Client: What is the target, and where does the binder sit?

Consultant: It is a DUF503 domain-containing protein from an Acidimicrobiia bacterium, possibly just one domain of it. The binder, a nanobody, sits where a helix lies beside a beta strand. Everything said here about structures and binding is computed, not measured in an assay.

Client: Here are the sequences, each numbered sequentially rather than by an antibody scheme.

Target: MAALILDVRLPGCRSLKDKRSVLRPILERLQHRFEVSVAEVDHQDLWQRAGLGVAAVSSSTAVLERLLDDVERYVWAQADIEVIEARRRWLEAD

Starting nanobody: DVQLVESGGGLVQPGGSLRLSCAASESFFSNFYWAWYRQGPGEQRELVAVIGTLGLTKYADSVKGRFTISRDNAKNMVYLLMSNLRPEDTAVYYCNRFLGEPWGQGTQVTVSS

Here is the predicted structure of the unmutated complex.
Amino acid sequence: MAALILDVRLPGCRSLKDKRSVLRPILERLQHRFEVSVAEVDHQDLWQRAGLGVAAVSSSTAVLERLLDDVERYVWAQADIEVIEARRRWLEAD
Amino acid sequence: DVQLVESGGGLVQPGGSLRLSCAASESFFSNFYWAWYRQGPGEQRELVAVIGTLGLTKYADSVKGRFTISRDNAKNMVYLLMSNLRPEDTAVYYCNRFLGEPWGQGTQVTVSS
């Protein structure tokens, strides 16, 4: 299994309500378009910053790599969000 | 703390090329998005180019098609290849983590005939 953590900025947000309006459609599209679980995992009380957590499972490392690459590319392309750091974690199935 | 050393600037004629280099003392260099910025005389520092962890890039409209940002994670280096330079590209160029601090001293690029 694998996880991707994205540290992102939301420069146009002026409230936590604005932040949810920007993030919710992105997280929903990620979940529906890709076979991943997604959530905000850090900076929940900052209106211009978010840590996004993405997790996926597969028997194929190559499938996981492509999937996380596609997720990161998708987030990178969003106009209202700026990615500043991306980290990956790998966990072998027991 | 991050230390940033920019180099490769100089005087060049219009239409010329330069390659800027940035040495970064950043322990988690490969995890960060990196950027080049520039500041002309009396101007605010502006974003020129960004490169992400997957090698995807974004450019300011004024430099698109002429500049290429790249990175070497093994050497903790960021580069900016500048082609077809114009007088309006004259500035001090800085590298940094995208939206990061602090700043290095920069490297001067001067484009004049």

Which residues meet?

Consultant: The target's helix presents D69, E72, R73 and W76, and its strands present R9 and the stretch from E82 to R87. The nanobody's CDR1 runs along that stretch, CDR2 faces the helix, and CDR3 lies near R9, E82 and I84. Every mutation is in the nanobody, and each trial is compared with the running best, initially the starting design.

Client: What do F32I and Y33F do together in CDR1?

Consultant: They rank far worse, and no reliable binding pose emerges. Originally F32 rests against the target's E85, while Y33 hydrogen-bonds to E72, touches W76, V83 and I84, and pairs its backbone with that of I84. Phenylalanine lacks the hydroxyl that probably bonds to E72, but either mutation could be responsible.

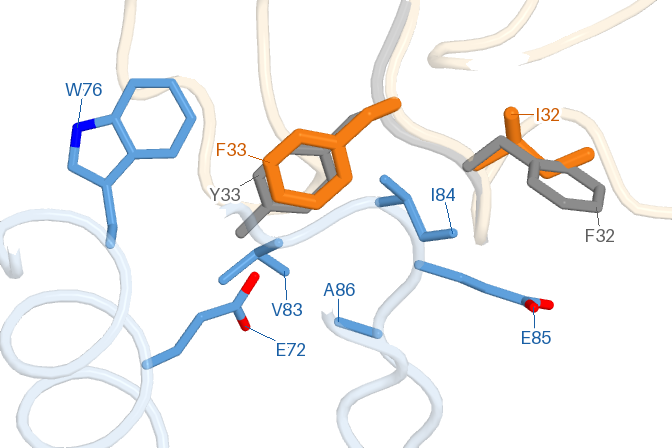
F32I and Y33F, overlaid on the earlier pose near target E72, W76, I84 and E85, with old side chains gray, new ones orange and target residues blue. Dashes in these pictures mark polar contacts in a single prediction; a bond that most other predictions lack is treated as absent in the text.

Client: And L54E, in CDR2?

Consultant: Predicted affinity is far lower, with no dependable placement of the nanobody. L54 lies against the target's D69 and E72. Glutamate would put another negative charge beside those acids, so repulsion is a likely cause.

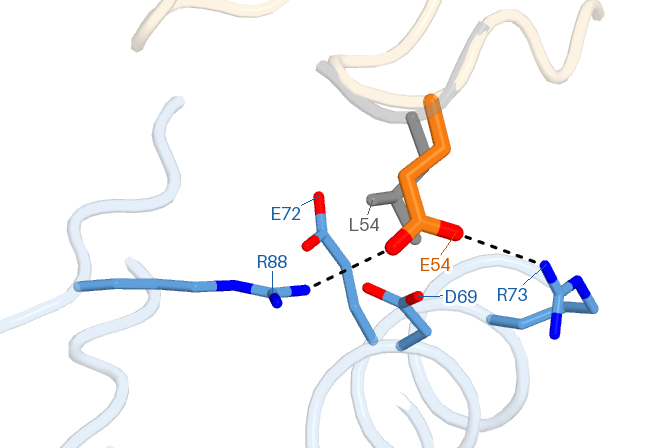
L54E beside target D69, E72, R73 and R88.

Client: Suppose Y33L is paired with L54V.

Consultant: The pair is predicted to be very harmful, leaving the pose uncertain. Leucine cannot make the side-chain hydrogen bond that Y33 offers the target's E72, and valine has less reach than L54 toward D69 and E72. Their effects cannot be separated here.

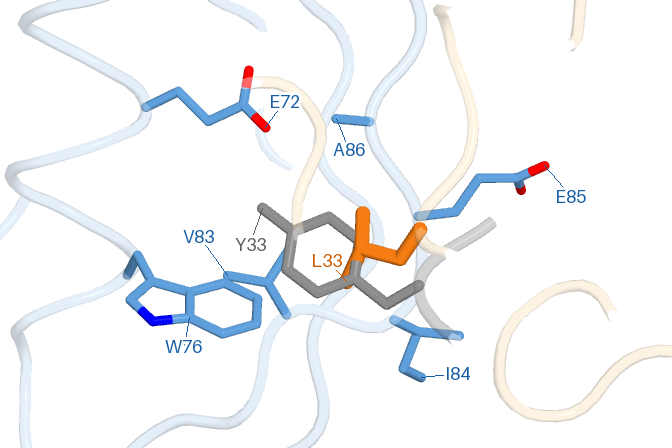
Y33L among target E72, W76, V83 and I84.

Client: How about N31L with L56N?

Consultant: This trial ranks far worse and yields no trustworthy pose. In the starting design, N31 in CDR1 forms a backbone hydrogen bond with the target's A86 and touches R87, while L56 in CDR2 leans on R73 and W76. Both positions change polarity, and the contacts don't reveal which matters.

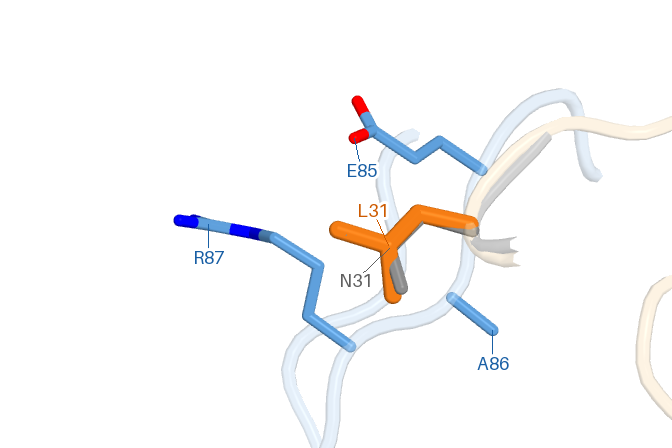
N31L, overlaid on the earlier pose, near target E85, A86 and R87.

Client: What happens with L56D?

Consultant: It is predicted to improve binding greatly and becomes the running best. Like leucine, the aspartate touches the target's R73 and W76, but it adds a salt bridge to R73. Pairing that positive charge while keeping the existing contacts probably explains the gain.

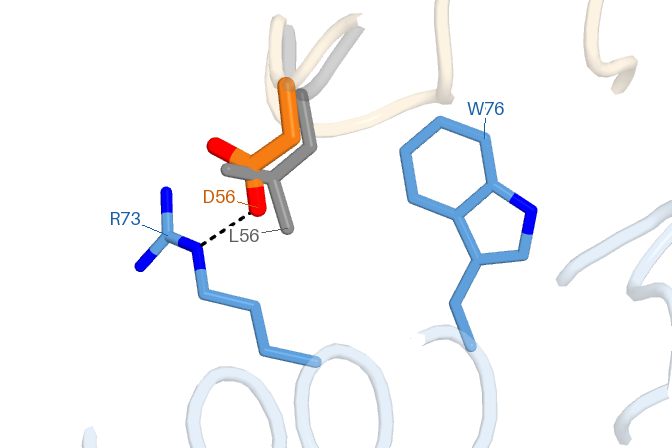
L56D with target R73 and W76.

Client: And L99D, in CDR3?

Consultant: Predicted affinity is about the same, so it isn't adopted. L99 touches the target's R9 and I84, whereas aspartate keeps only I84 and forms no salt bridge with R9. An arginine nearby evidently doesn't guarantee that an acid will pair with it.

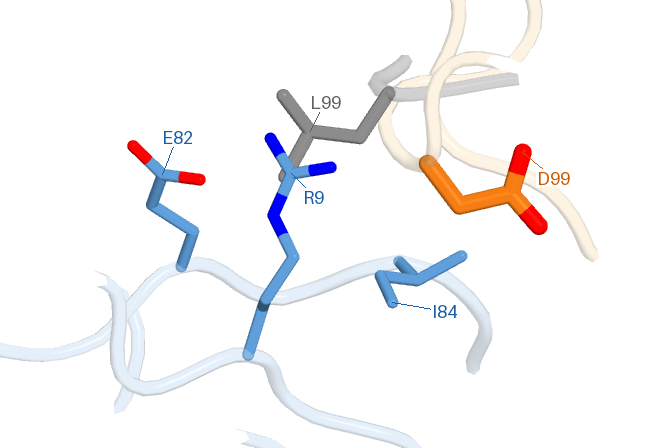
L99D near target R9, E82 and I84.

Client: What about N31V together with D56S?

Consultant: They are predicted to impair binding severely. V31 preserves the asparagine's contacts with the target's E85 and R87, along with the backbone bond to A86. S56 still touches W76 but loses R73 and the salt bridge. That loss is the likelier cause, although this trial doesn't isolate it.

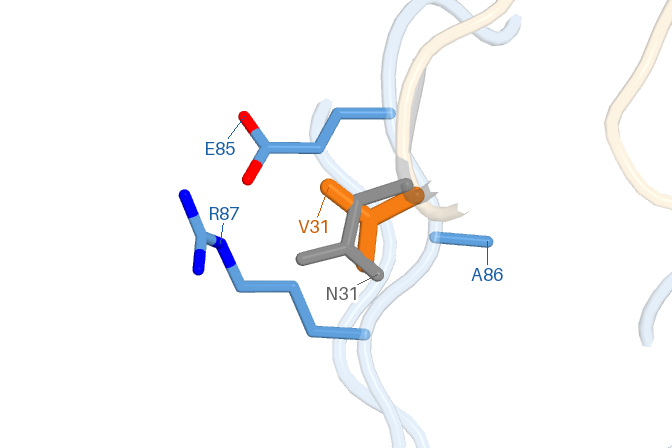
N31V alongside target E85, A86 and R87.

Client: How do Y33N and F98W fare?

Consultant: They rank far worse, and the nanobody has no convincing placement. Asparagine is much shorter than Y33, which spans the target's helix and strand. Tryptophan adds bulk in CDR3, where F98 meets the target's E82. Either could disturb the fit.

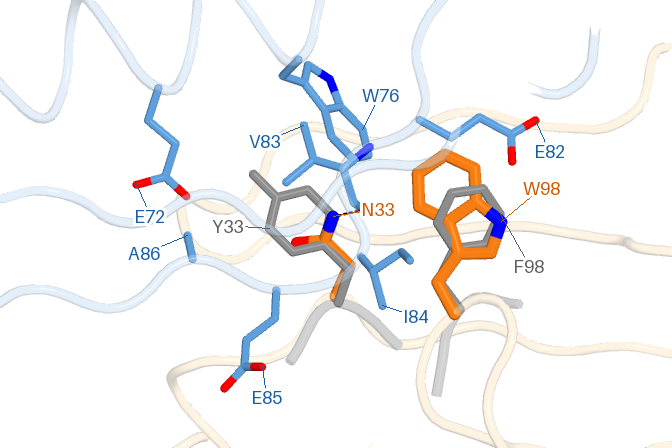
Y33N and F98W with target E72, W76, E82 and I84.

Client: What if L99D comes with E101G, also in CDR3?

Consultant: The combination is predicted to be helpful and becomes the running best. D99 again keeps the target's I84 and loses R9, and position 101 has no lasting target contact before or after. However, the nanobody's F98 gains contacts with W76 and I84 and a backbone hydrogen bond to R9, while D56 slips off W76. Since L99D alone changes little, E101G appears to make the difference, perhaps by letting the loop settle differently or by removing a negative charge near an acidic surface.

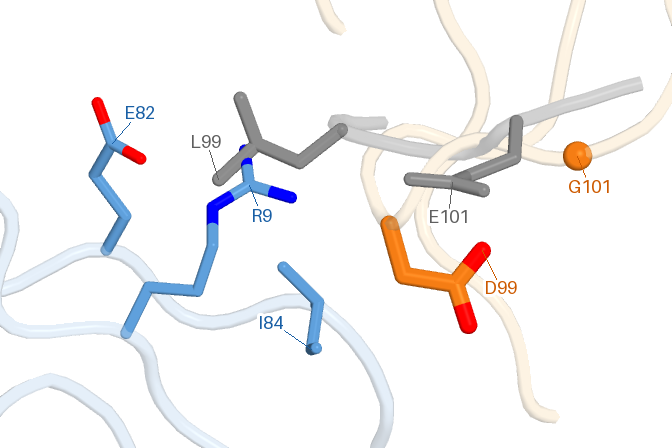
L99D and E101G, with target R9, E82 and I84.

Client: From there, what do F98I and D99G do?

Consultant: Predicted affinity is higher, and both carry forward into the running best. I98 gives up the phenylalanine's W76 contact and R9 bond, but lies along the target's E82, V83 and I84. G99 only grazes R9 and I84. Elsewhere in the nanobody, F32 gains I84, Y33 stops resting against it, and D56 regains W76. A branched side chain beside a flexible glycine may suit the strand, but neither mutation can take the credit alone.

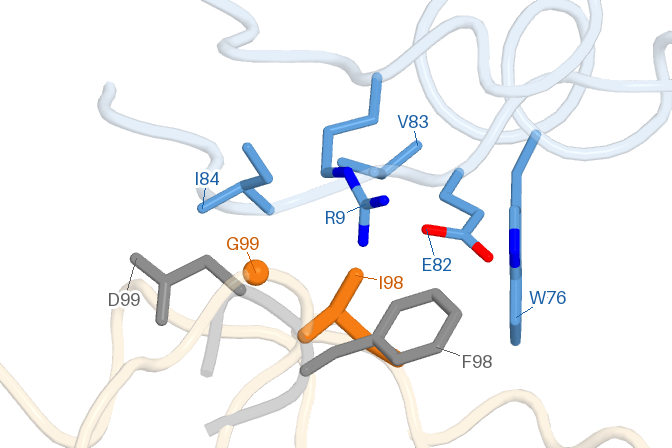
F98I and D99G near target R9, W76, E82, V83 and I84.

Client: What is the effect of F32N with K58Y?

Consultant: The design ranks far worse. F32 covers the target's I84 and E85, which asparagine scarcely reaches. In CDR2, Y58 still touches W76 but loses the lysine's hydrogen bond to its backbone. The nanobody's I98 also leaves V83, while Y33 regains I84. Both the missing ring at 32 and the missing bond at 58 are plausible causes.

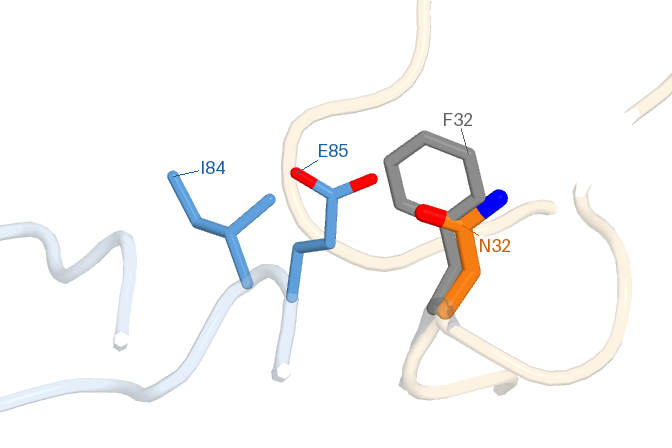
F32N next to target I84 and E85.

Client: And D56L, restoring the original leucine?

Consultant: Predicted affinity is much lower. Leucine still touches the target's R73 and W76, but the salt bridge disappears. The nanobody's L54 also loses R73, and I98 loses V83, though Y33 regains I84. With this mutation isolated in both directions, the charge pair looks like a real contributor to the prediction.

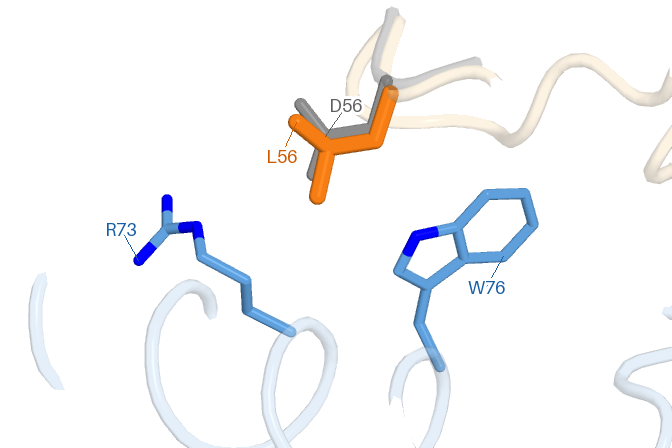
D56L facing target R73 and W76.

Client: What does F32Y do?

Consultant: It is predicted to be harmless but no better, so F32 stays. Tyrosine keeps the contact with the target's E85 and drops the one with I84. The position seems to tolerate an extra hydroxyl on the ring, which gains no hydrogen bond to the target.

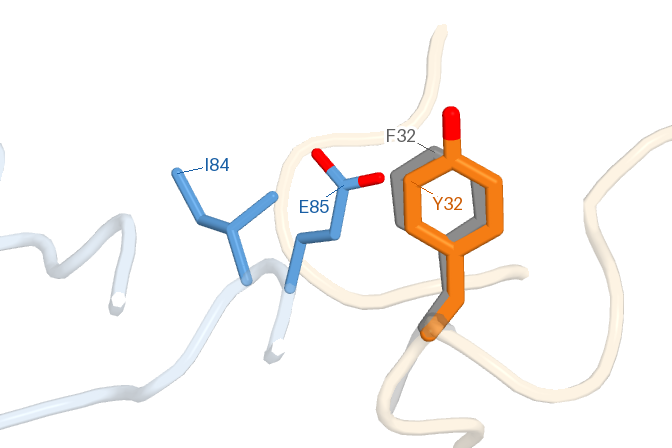
F32Y beside target I84 and E85.

Client: And T53F, in CDR2?

Consultant: That is predicted to be very harmful, and no credible pose remains. T53 hydrogen-bonds to the target's E72. Phenylalanine replaces a small hydroxyl-bearing side chain with a large nonpolar ring, so it probably both removes the bond and crowds the site.

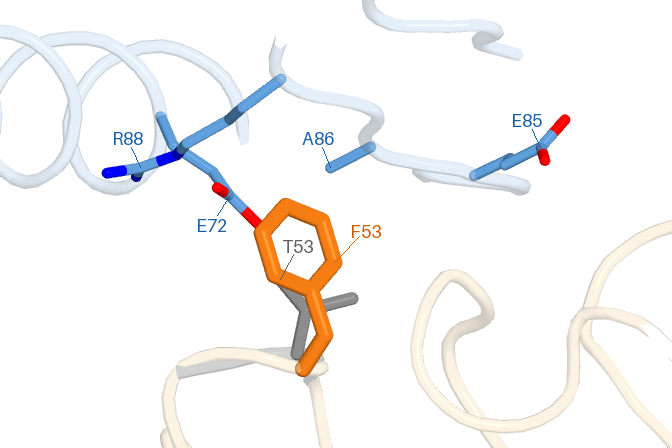
T53F, overlaid on the earlier pose, near target E72, E85, A86 and R88.

Client: How does Y33V do alongside T57V?

Consultant: Together they rank far worse. V33 keeps the target's W76 and V83 and the backbone bond to I84, and even adds contact with I84, but the E72 hydrogen bond is gone. Position 57 in CDR2 merely brushes W76 either way. The nanobody's T53 gains A86, and I98 loses V83. Suspicion falls on position 33, though T57V isn't cleared.

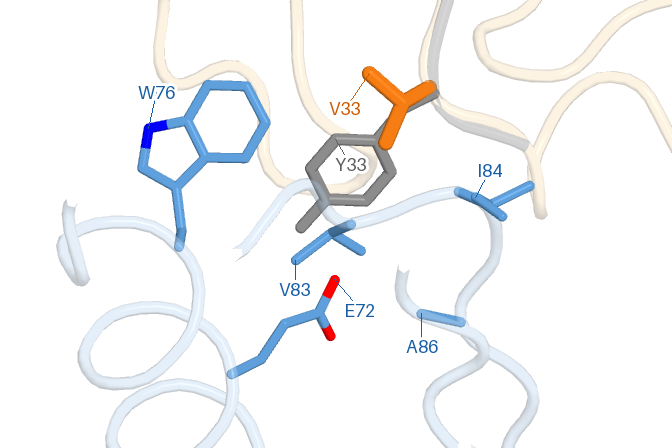
Y33V with target E72, W76, V83, I84 and A86.

Client: What about Y33I by itself?

Consultant: It is predicted to impair binding sharply. Isoleucine touches the target's W76, V83 and I84 and keeps the backbone pairing, but cannot hydrogen-bond to E72. The nanobody's F32 and I98 also lose I84, and I98 loses V83. Hydrophobic contact apparently cannot replace a ring that carries a hydroxyl to E72, which fits every substitution tried here.

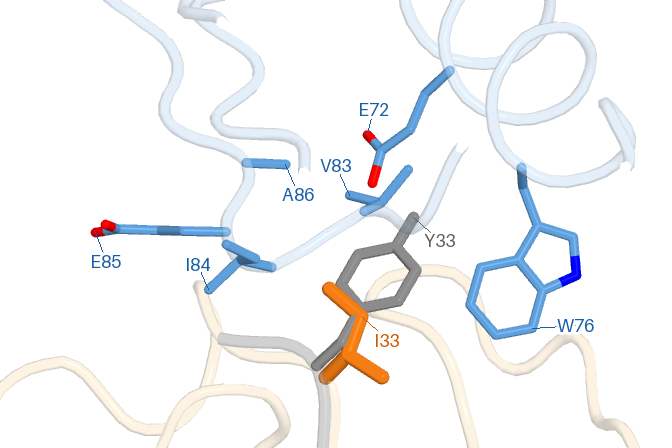
Y33I amid target E72, W76, V83 and I84.

Client: Take G52P with L54T, both in CDR2.

Consultant: Predicted affinity falls far lower, with the pose unresolved. G52 only skims the target's W76, while L54 now lies across D69, E72 and R73. Proline could force the loop out of shape, and threonine would cover less of the helix. Either might account for the result.

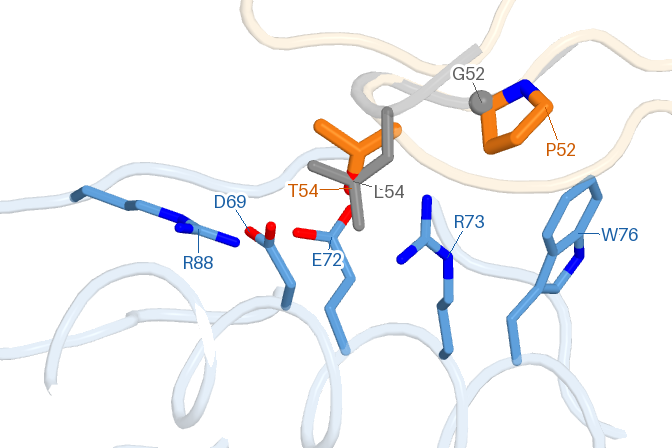
G52P and L54T, overlaid on the earlier pose, near target D69, E72, R73 and W76.

Client: And G52S with D56E?

Consultant: This pair ranks worse. S52 makes fuller contact with the target's W76 than glycine does, while E56 keeps the R73 salt bridge but leaves W76. The longer acid may fit less well, or serine may constrain the loop. Keeping the charge pair is not sufficient here.

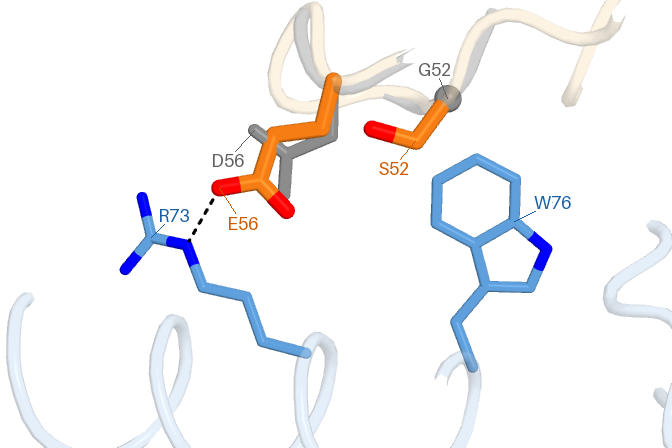
G52S and D56E with target R73 and W76.

Client: What if D56E is combined with F28I, in CDR1?

Consultant: The design ranks far worse. E56 retains the aspartate's contacts with the target's R73 and W76, salt bridge included. F28 has no persistent target contact, and I28 only grazes E85. The contacts don't explain this drop. F28 might support the shape of CDR1, but neither mutation is tested alone.

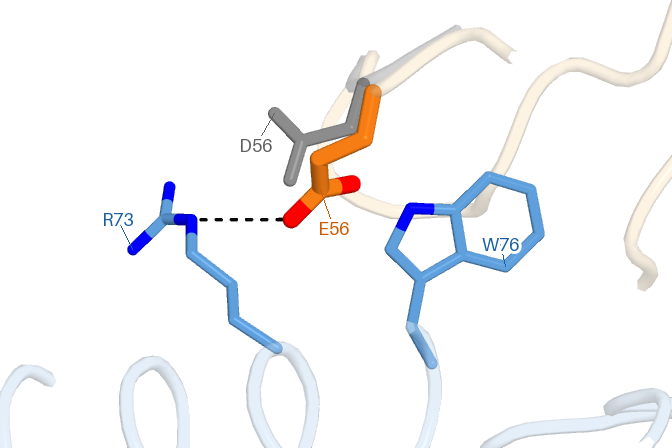
D56E against target R73 and W76.

Client: Which design is best overall?

Consultant: It is the one carrying L56D, F98I, L99G and E101G relative to the start. It ranks far better than the starting design, and its interface is predicted with confidence.

Final nanobody: DVQLVESGGGLVQPGGSLRLSCAASESFFSNFYWAWYRQGPGEQRELVAVIGTLGDTKYADSVKGRFTISRDNAKNMVYLLMSNLRPEDTAVYYCNRIGGGPWGQGTQVTVSS

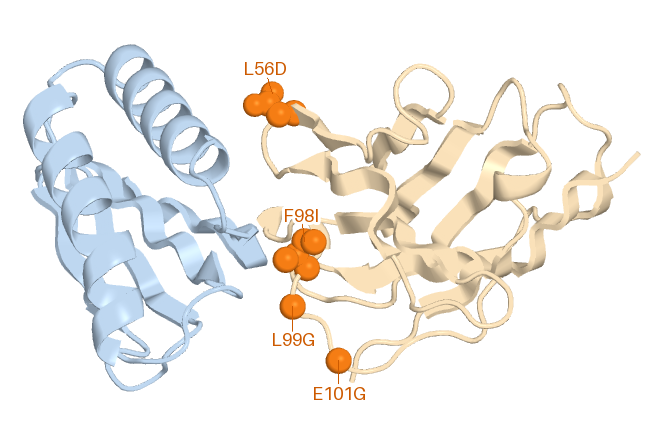
The whole final complex, with the target pale blue, the nanobody pale orange and side chains that differ from the start as orange spheres.

Client: So what does this target want from a binder?

Consultant: On the helix, the predictions favor hydrogen bonds to the target's E72 from the nanobody's Y33 and T53, and an aspartate at 56 paired with R73. The best design also keeps leucine at 54 across the helix, with V50 and K58 against the target's W76 and the lysine bonding to its backbone.

Along the strand, they favor backbone pairing of the nanobody's 31 and 33 with the target's A86 and I84, and phenylalanine or tyrosine at 32 over E85. In CDR3 they favor isoleucine at 98 with glycines at 99 and 101, though the support is for these in combination.

The predictions argue most clearly against replacing Y33, putting a bulky ring at 53, placing an acid at 54 beside the target's D69 and E72, or giving up the salt bridge at 56. Glutamate at 56 and replacements for N31, G52 or K58 also look unpromising, but those appear only alongside other mutations.